Q: The target is an FeS cluster biogenesis domain-containing protein from Gemella, or one domain of it: MANTDNQLILITDVAVGKFQEMLFDADKRDSYLKISIALEGTQMHYAIDIKDELEDGDKVLNFGDLKVLVNEEDELLLKGLEIDYVQDEYGSEFTLHNPNMIEIYDDEDGGCCGNGCCCG

The starting nanobody, numbered sequentially along its chain, is: QVQLVESGGGLVQAGGSLRLSCAASGRISSIDHMGWFRQAPGKEREFVAAINWSGGRTYYADSVKGRFTISRDNAKNTVYLQMNSLKPEDTAVYYCAAFYAFRTSDYIEYRLAYWGQGTQVTVSS

Predicted structure:
């Protein structure tokens, strides 16, 4: 819906609604949704957690009544993240896409096996 | 809160069949996947099968494809695991789980899972 030019993260209205339902179902309506980056070797992945309190360095982003935490340490890597909730005739799921994450890590591509990207 | 209650476990001869049930109660409108994991003694918990709640897409571990079938009954908020052609290797505690899927261009991850208490399945030769 309406997002400001200064938003660190874009979450679509559909995804916001789904997160709010999730928090309501978990009896965590007043809690925060924390989005963070974890590095496993050379591979980054997104972490999404429910938190009851802020930690040092956490910033609060508001999407209506949904409160999202991002720590200042992750801010650069999370900038530009787009979260949506998509649906087709067979199911639905959250999606995460960051067009700004190309070349964030300068690692040689030696082929991928066993980490969820390739190798049949 | 979400509550998951499994039933249908037991002792069965190799080659036999069992049907597991998992009834979900509480506020479950947001849950997008339900499924089954299992844990044999001394082993890590492993994925067995899952179903997307809204659309019905199913997923199976290679070790159970063709033998196990997951299904759902939306009116009863229940998922079922029909287990046929059971082998001693299928012996484990089976856990029902409800979770959310998060897909990137590179991978899919399951997050924020709720777990049942587990039901024992024992397959004797």
């Amino acid at each position: 819906m309406a997002n400001t030019d200064n938003q660190l993260i874009l979450i679509t209205d559909v995804a916001v609604g789904k997160f709010q339902e999730m928090l309501f179902d978990a009896d965590k309506r007043d809690s925060y949704l924390k989005i963070s980056i974890a590095l496993e070797g050379t591979q980054m992945h997104y972490a999404i957690d429910i938190k009851d309190e802020l930690e040092d360095g956490d910033k609060v982003l508001n999407f209506g009544d949904l409160k999202v935490l991002v720590n200042e340490e992750d801010e650069l890597l999370l900038k530009g993240l787009e979260i949506d909730y998509v649906q087709d005739e067979y199911g639905s799921e959250f999606t995460l896409h960051n067009p700004n994450m190309i070349e964030i890590y300068d690692d040689e591509d030696g082929g991928c096996c066993g980490n969820g990207c390739c190798c049949g | 809160q979400v509550q998951l209650v499994e039933s249908g476990g037991g002792l069965v001869q190799a080659g036999g069949s069992l049907r597991l049930s998992c009834a979900a109660s509480g506020r479950i409108s947001s849950i997008d996947h339900m499924g089954w994991f299992r844990q044999a003694p001394g082993k890590e918990r492993e994925f067995v099968a899952a179903i997307n709640w809204s659309g019905g897409r199913t997923y199976y571990a290679d070790s159970v494809k063709g033998r196990f079938t997951i299904s759902r009954d939306n009116a009863k908020n229940t998922v079922y695991l029909q287990m046929n052609s059971l082998k001693p290797e299928d012996t484990a505690v089976y856990y029902c789980a409800a979770f959310y899927a998060f897909r990137t261009s590179d991978y899919i991850e399951y997050r924020l899972a709720y777990w049942g208490q587990g039901t024992q399945v024992t397959v004797s030769s």

Where do they meet?

A: All structures and binding outcomes here are computed predictions, with nothing measured in an assay. The binder's CDR1 lies against the target helix carrying K18, M22 and D25, and CDR2 meets target Y90 to S92. CDR3 pairs with the backbone of target F94 and L96 and covers a hydrophobic patch that includes F19 and I48. This nanobody is our initial working design.

Q: Is Y to P at position 107 a swap I'd regret ordering?

A: Probably; predicted binding gets far worse. Binder Y107 rests against target H45, whereas the proline variant cannot be placed reliably. Losing the ring or constraining the backbone may disrupt CDR3.

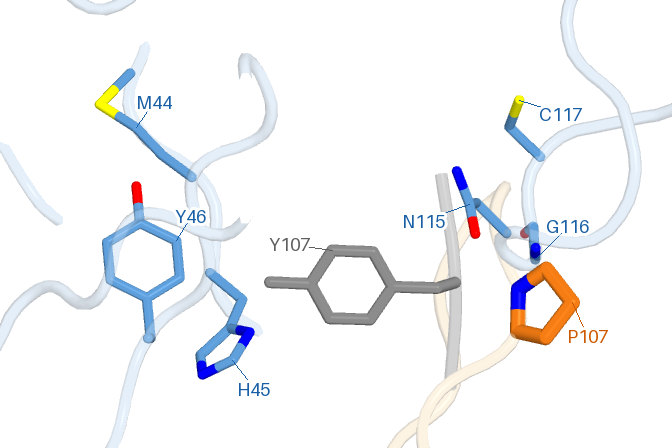
Y to P at position 107, laid onto the earlier pose, with the old side chain gray, the new one orange and target residues including H45 and Y46 blue. Each close-up shows one of several predicted models, with close polar atoms joined by dashes; only those that persist from model to model count as bonds in the text.

Q: Does R to Y at position 111 make the association less stable?

A: Yes, it is predicted to be less stable. Arginine hydrogen-bonds to the backbone of target Y46, while tyrosine leans on target M22 and I48. The binder shifts and CDR1 loses some helix contacts, which may outweigh new salt bridges from binder R57.

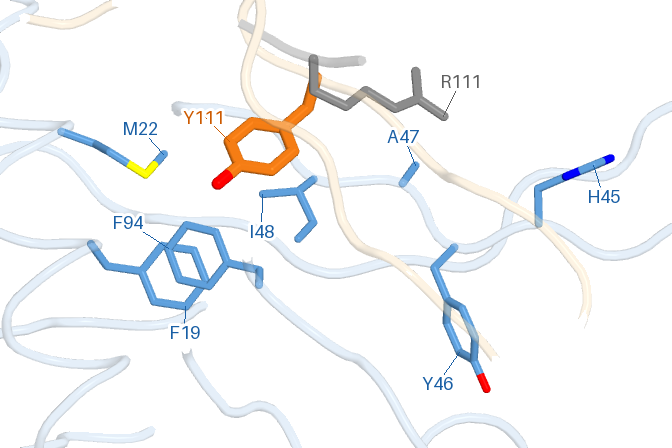
R to Y at position 111, with target M22, Y46 and I48.

Q: What's your verdict on L to Y at position 112: help, hindrance or neither?

A: Neither, really, in the prediction, so leucine stays. It touches target M22, while tyrosine finds no lasting partner. Binder S30 and D32 also lose hydrogen bonds, so the contacts don't explain the tolerance.

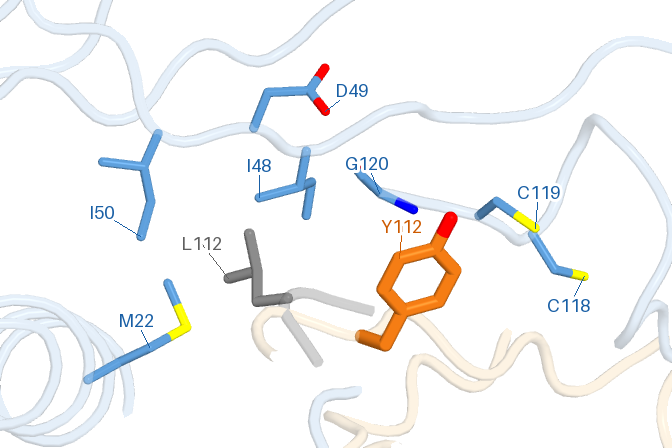
L to Y at position 112, with target M22, I48 and I50.

Q: Would I regret ordering F to L at position 102?

A: Probably; modelled binding is much worse. Binder F102 nestles among target F19, I48, F94 and L96, and with leucine no dependable pose emerges. Leucine is hydrophobic too, so the patch seems to need the ring's size and flat shape.

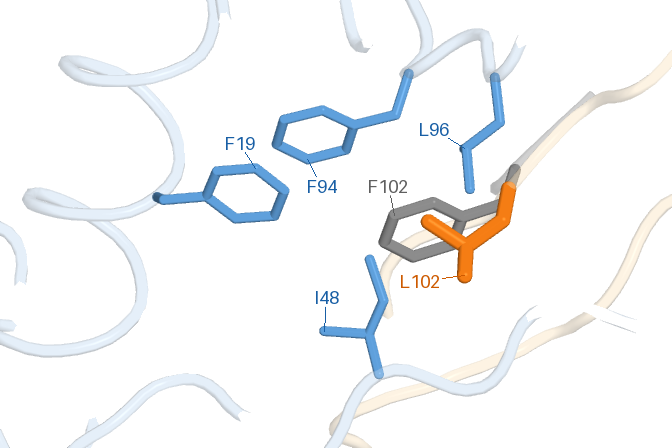
F to L at position 102, with target F19, I48, F94 and L96.

Q: Does R to S at position 103 destabilize the complex?

A: Yes, its predicted stability falls. Serine keeps the backbone pairing with target F94 and L96, but offers target E93 a hydrogen bond in place of arginine's packing and salt bridge. That acidic partner probably prefers a long, positive side chain.

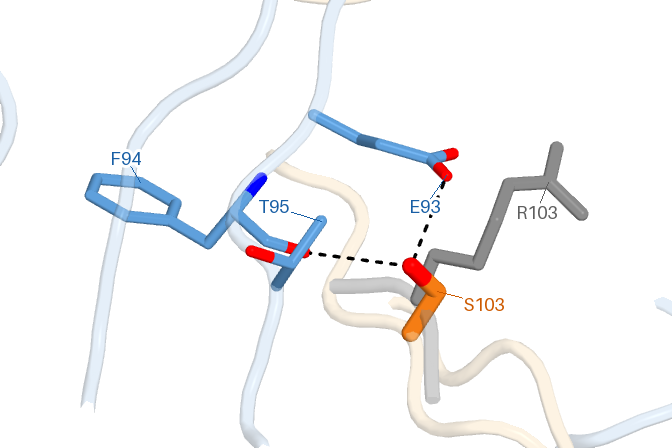
R to S at position 103, with target E93, F94 and T95.

Q: Is W to L at position 53 a help, a hindrance or neither?

A: A predicted help, and L53 joins the working design. Neither residue holds a steady contact with the target, so the effect looks indirect. Binder T104 now reaches target L96 and binder L112 reaches target I50, although binder S30 leaves target M22. Less bulk in CDR2 may let the binder settle better.

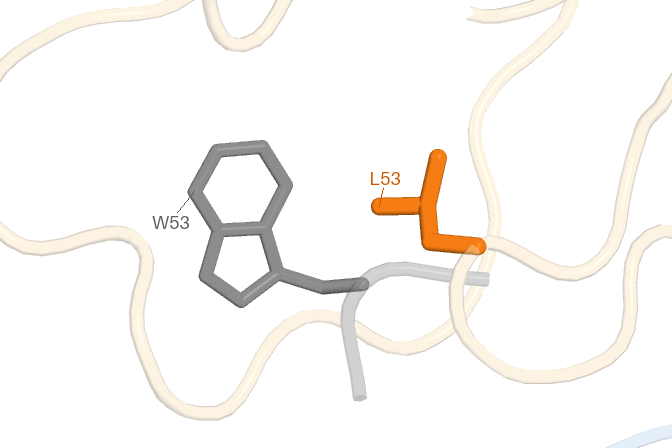
W to L at position 53, with no target residue close enough to draw.

Q: Is L to H at position 112 an order I'd regret?

A: Probably; computed binding worsens. Binder L112 now lies against target M22, I48, D49 and I50, and histidine keeps none of that. Its polarity may suit this largely greasy surface poorly. Tyrosine also loses contact yet is tolerated in the starting design, so lost packing may be only part of the explanation.

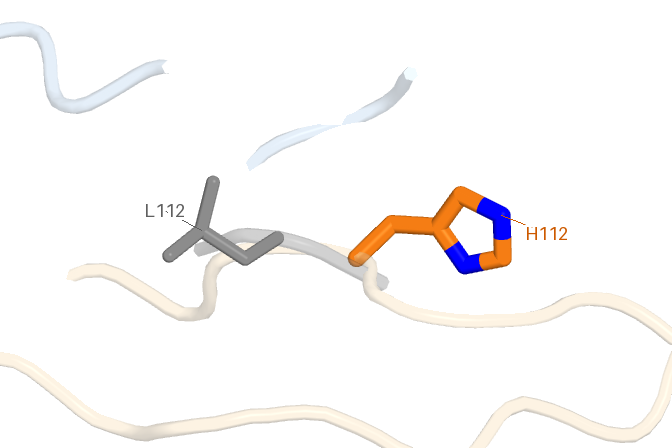
L to H at position 112, with the old binder laid onto the new pose and no target residue near enough to draw.

Q: Does S to R at position 30 weaken the association?

A: Yes, by a large margin in the prediction. Serine hydrogen-bonds to target D25 through both side chain and backbone. Arginine trades those bonds for a salt bridge, and binder R27 loses its bond to the backbone of target F24. A close fit to the helix seems to matter more than complementary charge.

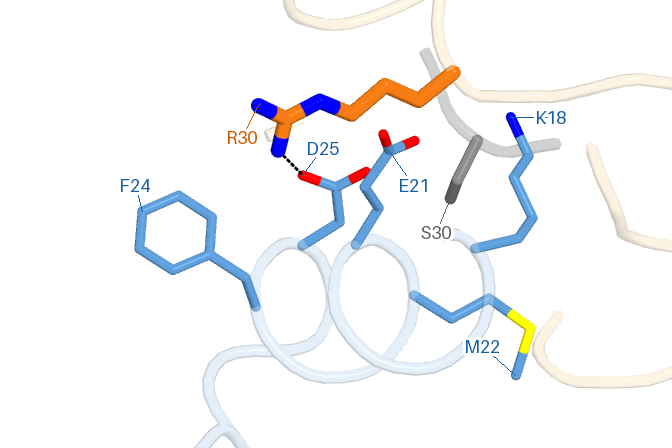
S to R at position 30, with target K18, E21 and D25.

Q: How do you judge S to F at position 54?

A: Neither help nor hindrance to predicted binding, so serine stays. A hydrogen bond to the backbone of target S92 gives way to ring packing against target Q87 and G91, plausibly an even trade.

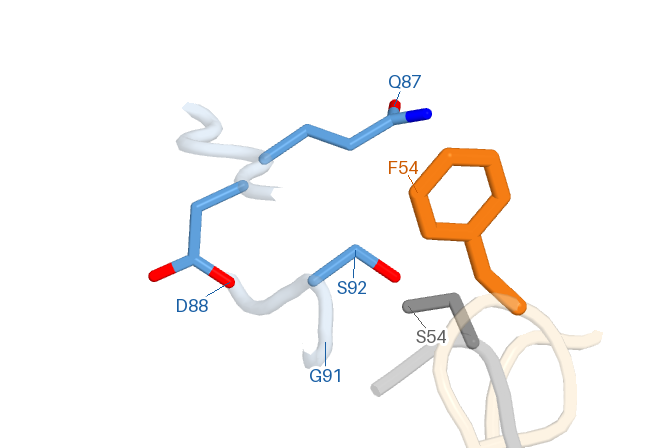
S to F at position 54, with target Q87, G91 and S92.

Q: Would I be sorry to order F to S at position 102?

A: Probably; predicted binding drops sharply. Serine touches target F94 but gives up F19, I48 and L96, and the binder moves. Together with the leucine round, this suggests that the aromatic ring anchors the interface.

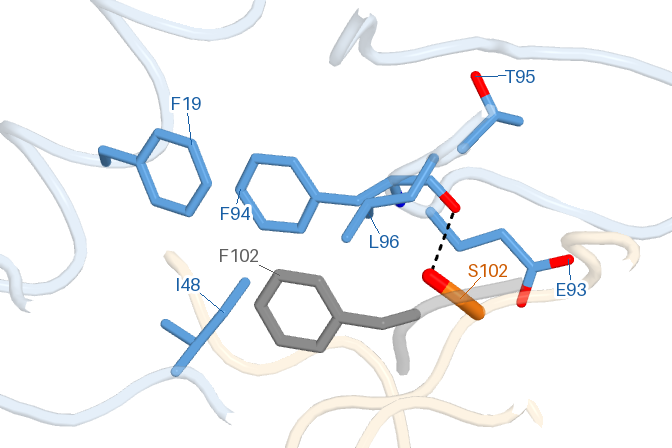
F to S at position 102, with target F19, I48, F94 and L96.

Q: Does A to Y at position 101 make the complex less stable?

A: No, computed stability is about the same, and alanine stays. Tyrosine adds packing against target E93 and the pose shifts, but the backbone bond to target F94 survives. That bond may be this position's main job.

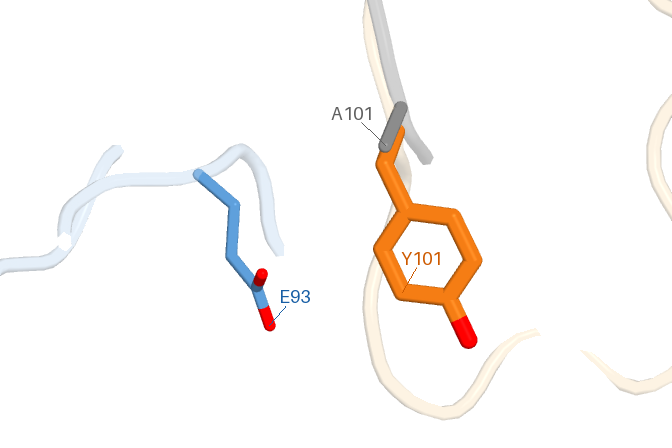
A to Y at position 101, with target E93.

Q: What's the verdict on R to Y at position 111, now that the binder carries L53?

A: A hindrance again, as modelled. Arginine here only grazes target Y46, A47 and I48, while tyrosine packs against them and bonds to the Y46 backbone. However, binder Y107 loses target H45, so the local gain may come at a neighbor's expense.

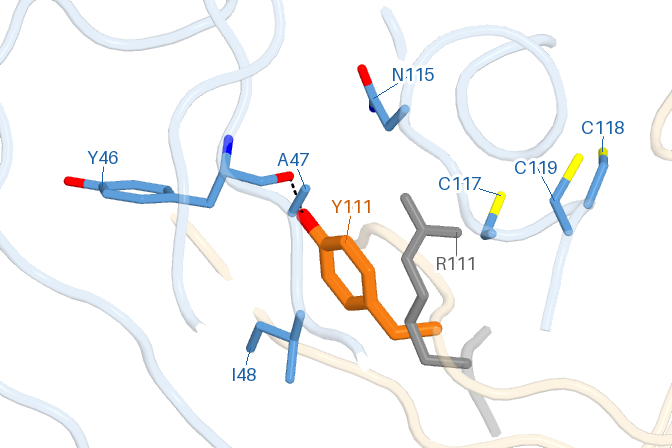
R to Y at position 111, with target Y46, A47 and I48.

Q: Is G to S at position 55 something I'd regret?

A: Probably; binding is expected to worsen. Glycine just brushes target E89, Y90 and G91, and serine adds a hydrogen bond to the Y90 backbone. The contacts don't explain the decline, though the CDR2 turn may need glycine's flexibility.

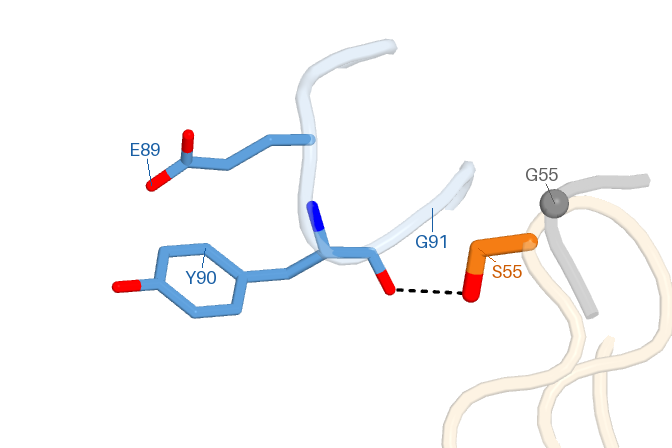
G to S at position 55, with target E89, Y90 and G91.

Q: Does S to W at position 29 loosen the association?

A: Yes, it is predicted to loosen. Serine lightly touches target K18 and D25, while tryptophan only skims K18, and binder T104 loses target L96. The large ring apparently finds nowhere to bury itself on this charged stretch of helix.

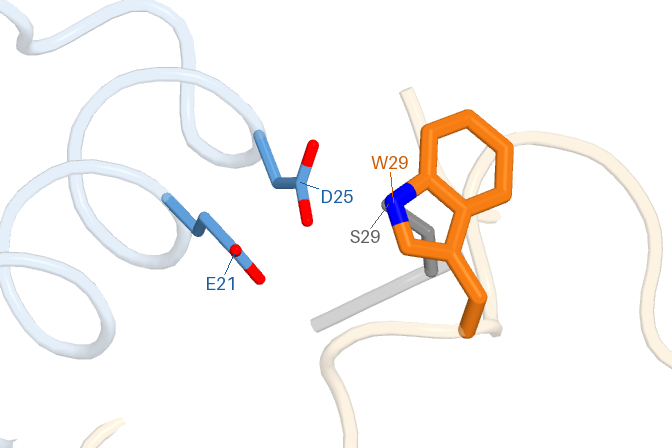
S to W at position 29, with target E21 and D25.

Q: Does E to P at position 109 help, hinder or do neither?

A: It hinders predicted binding. Glutamate hydrogen-bonds to target H45 and rests against target C113, while proline keeps no lasting contact. Both the missing carboxylate and a constrained backbone could contribute.

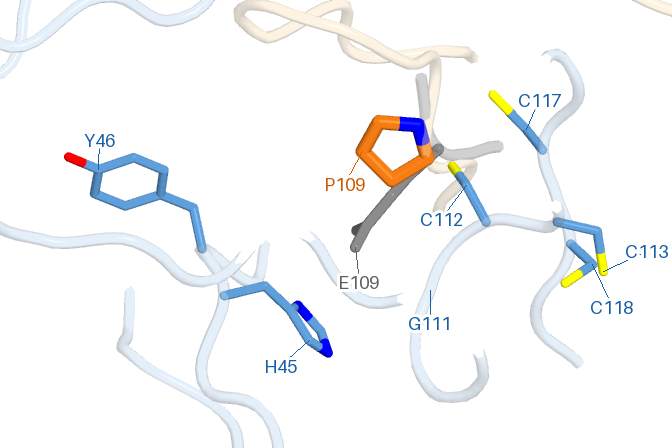
E to P at position 109, with target H45, Y46 and C113.

Q: Would I regret ordering Y to L at position 100?

A: Probably; modelled binding declines. Both side chains touch target M22 and F94, but binder Y107 loses target H45, even as CDR1 gains helix contacts. The ring may support CDR3's shape better, though the contacts leave that uncertain.

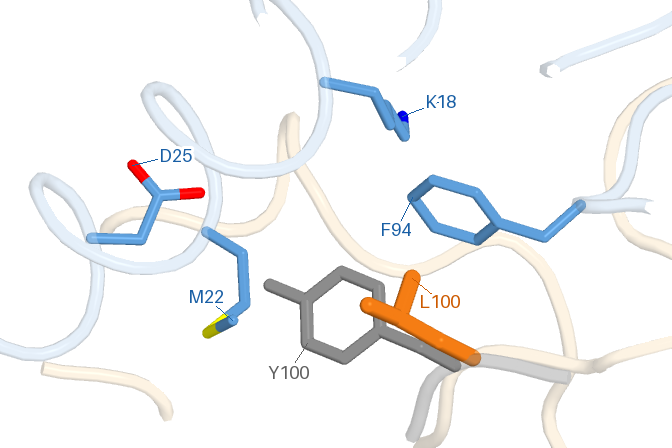
Y to L at position 100, with target M22 and F94.

Q: Does E to D at position 109 make the association less stable?

A: No, it is predicted to become more stable, and the working design takes D109. The shorter acid gives up target H45 and C113 and only grazes Y46. Elsewhere, binder H33 gains packing and a hydrogen bond with target E93, while binder T104 and L112 lose some packing. These mixed changes offer no clear cause.

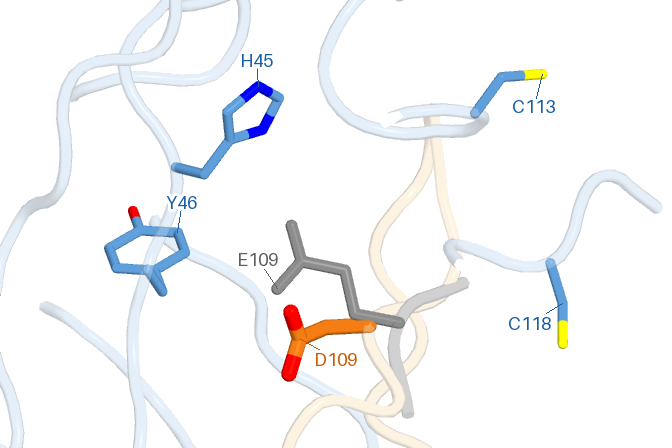
E to D at position 109, with target H45, Y46 and C113.

Q: Could you give me your verdict on A to P at position 113?

A: A help, by prediction, so P113 is kept. Neither residue makes steady contact with the target. Binder S30 and D32 gain hydrogen bonds to target K18 and Y85 respectively, and binder Y100 gains packing against target F94, while binder H33 lets go of target E93. Proline may brace the base of CDR3.

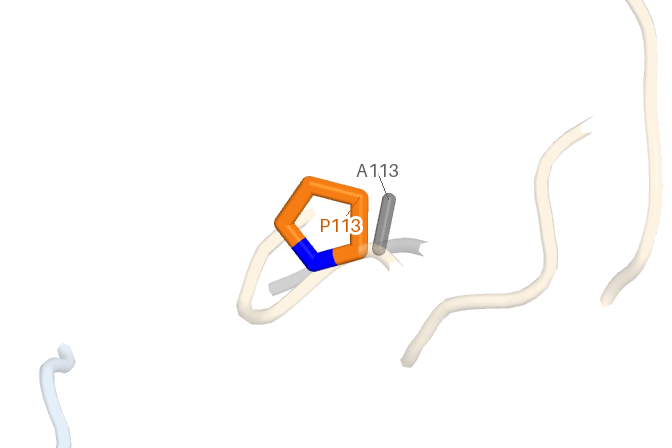
A to P at position 113, with no target residue close enough to draw.

Q: Which design is best overall?

A: The one combining W to L at position 53, E to D at position 109 and A to P at position 113. It is predicted to bind far better than the start, with a confidently modelled interface: QVQLVESGGGLVQAGGSLRLSCAASGRISSIDHMGWFRQAPGKEREFVAAINLSGGRTYYADSVKGRFTISRDNAKNTVYLQMNSLKPEDTAVYYCAAFYAFRTSDYIDYRLPYWGQGTQVTVSS

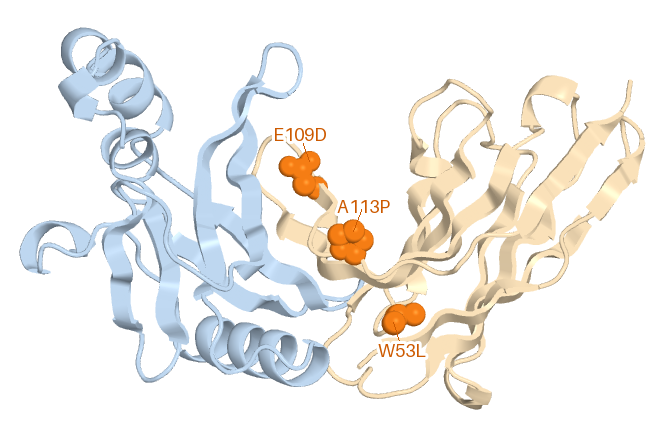
The whole final complex, with the target pale blue, the binder pale orange and side chains that differ from the start as orange spheres.

Q: What does this target want from a binder?

A: The predictions favor a CDR3 whose positions 101 and 103 pair with the target strand's backbone, with aromatic F102 on the hydrophobic patch and positive R103 beside target E93. Around that core, they favor binder Y100 and hydrophobic L112 against target M22, and binder Y107 and the short acid D109 at target H45, which both contact in the final complex. There, binder R111 also forms a salt bridge with target E40.

At the binder's edges, they favor small residues: S29 and S30 by target D25, and G55 in CDR2. They disfavor adding bulk at those positions, removing the rings at 100 or 102, and placing tyrosine at 111 or histidine at 112. Proline is disfavored at 107 and 109 but favored at 113. Extra contacts alone are a poor guide, since the predicted gains come from residues that touch the target little or not at all when introduced.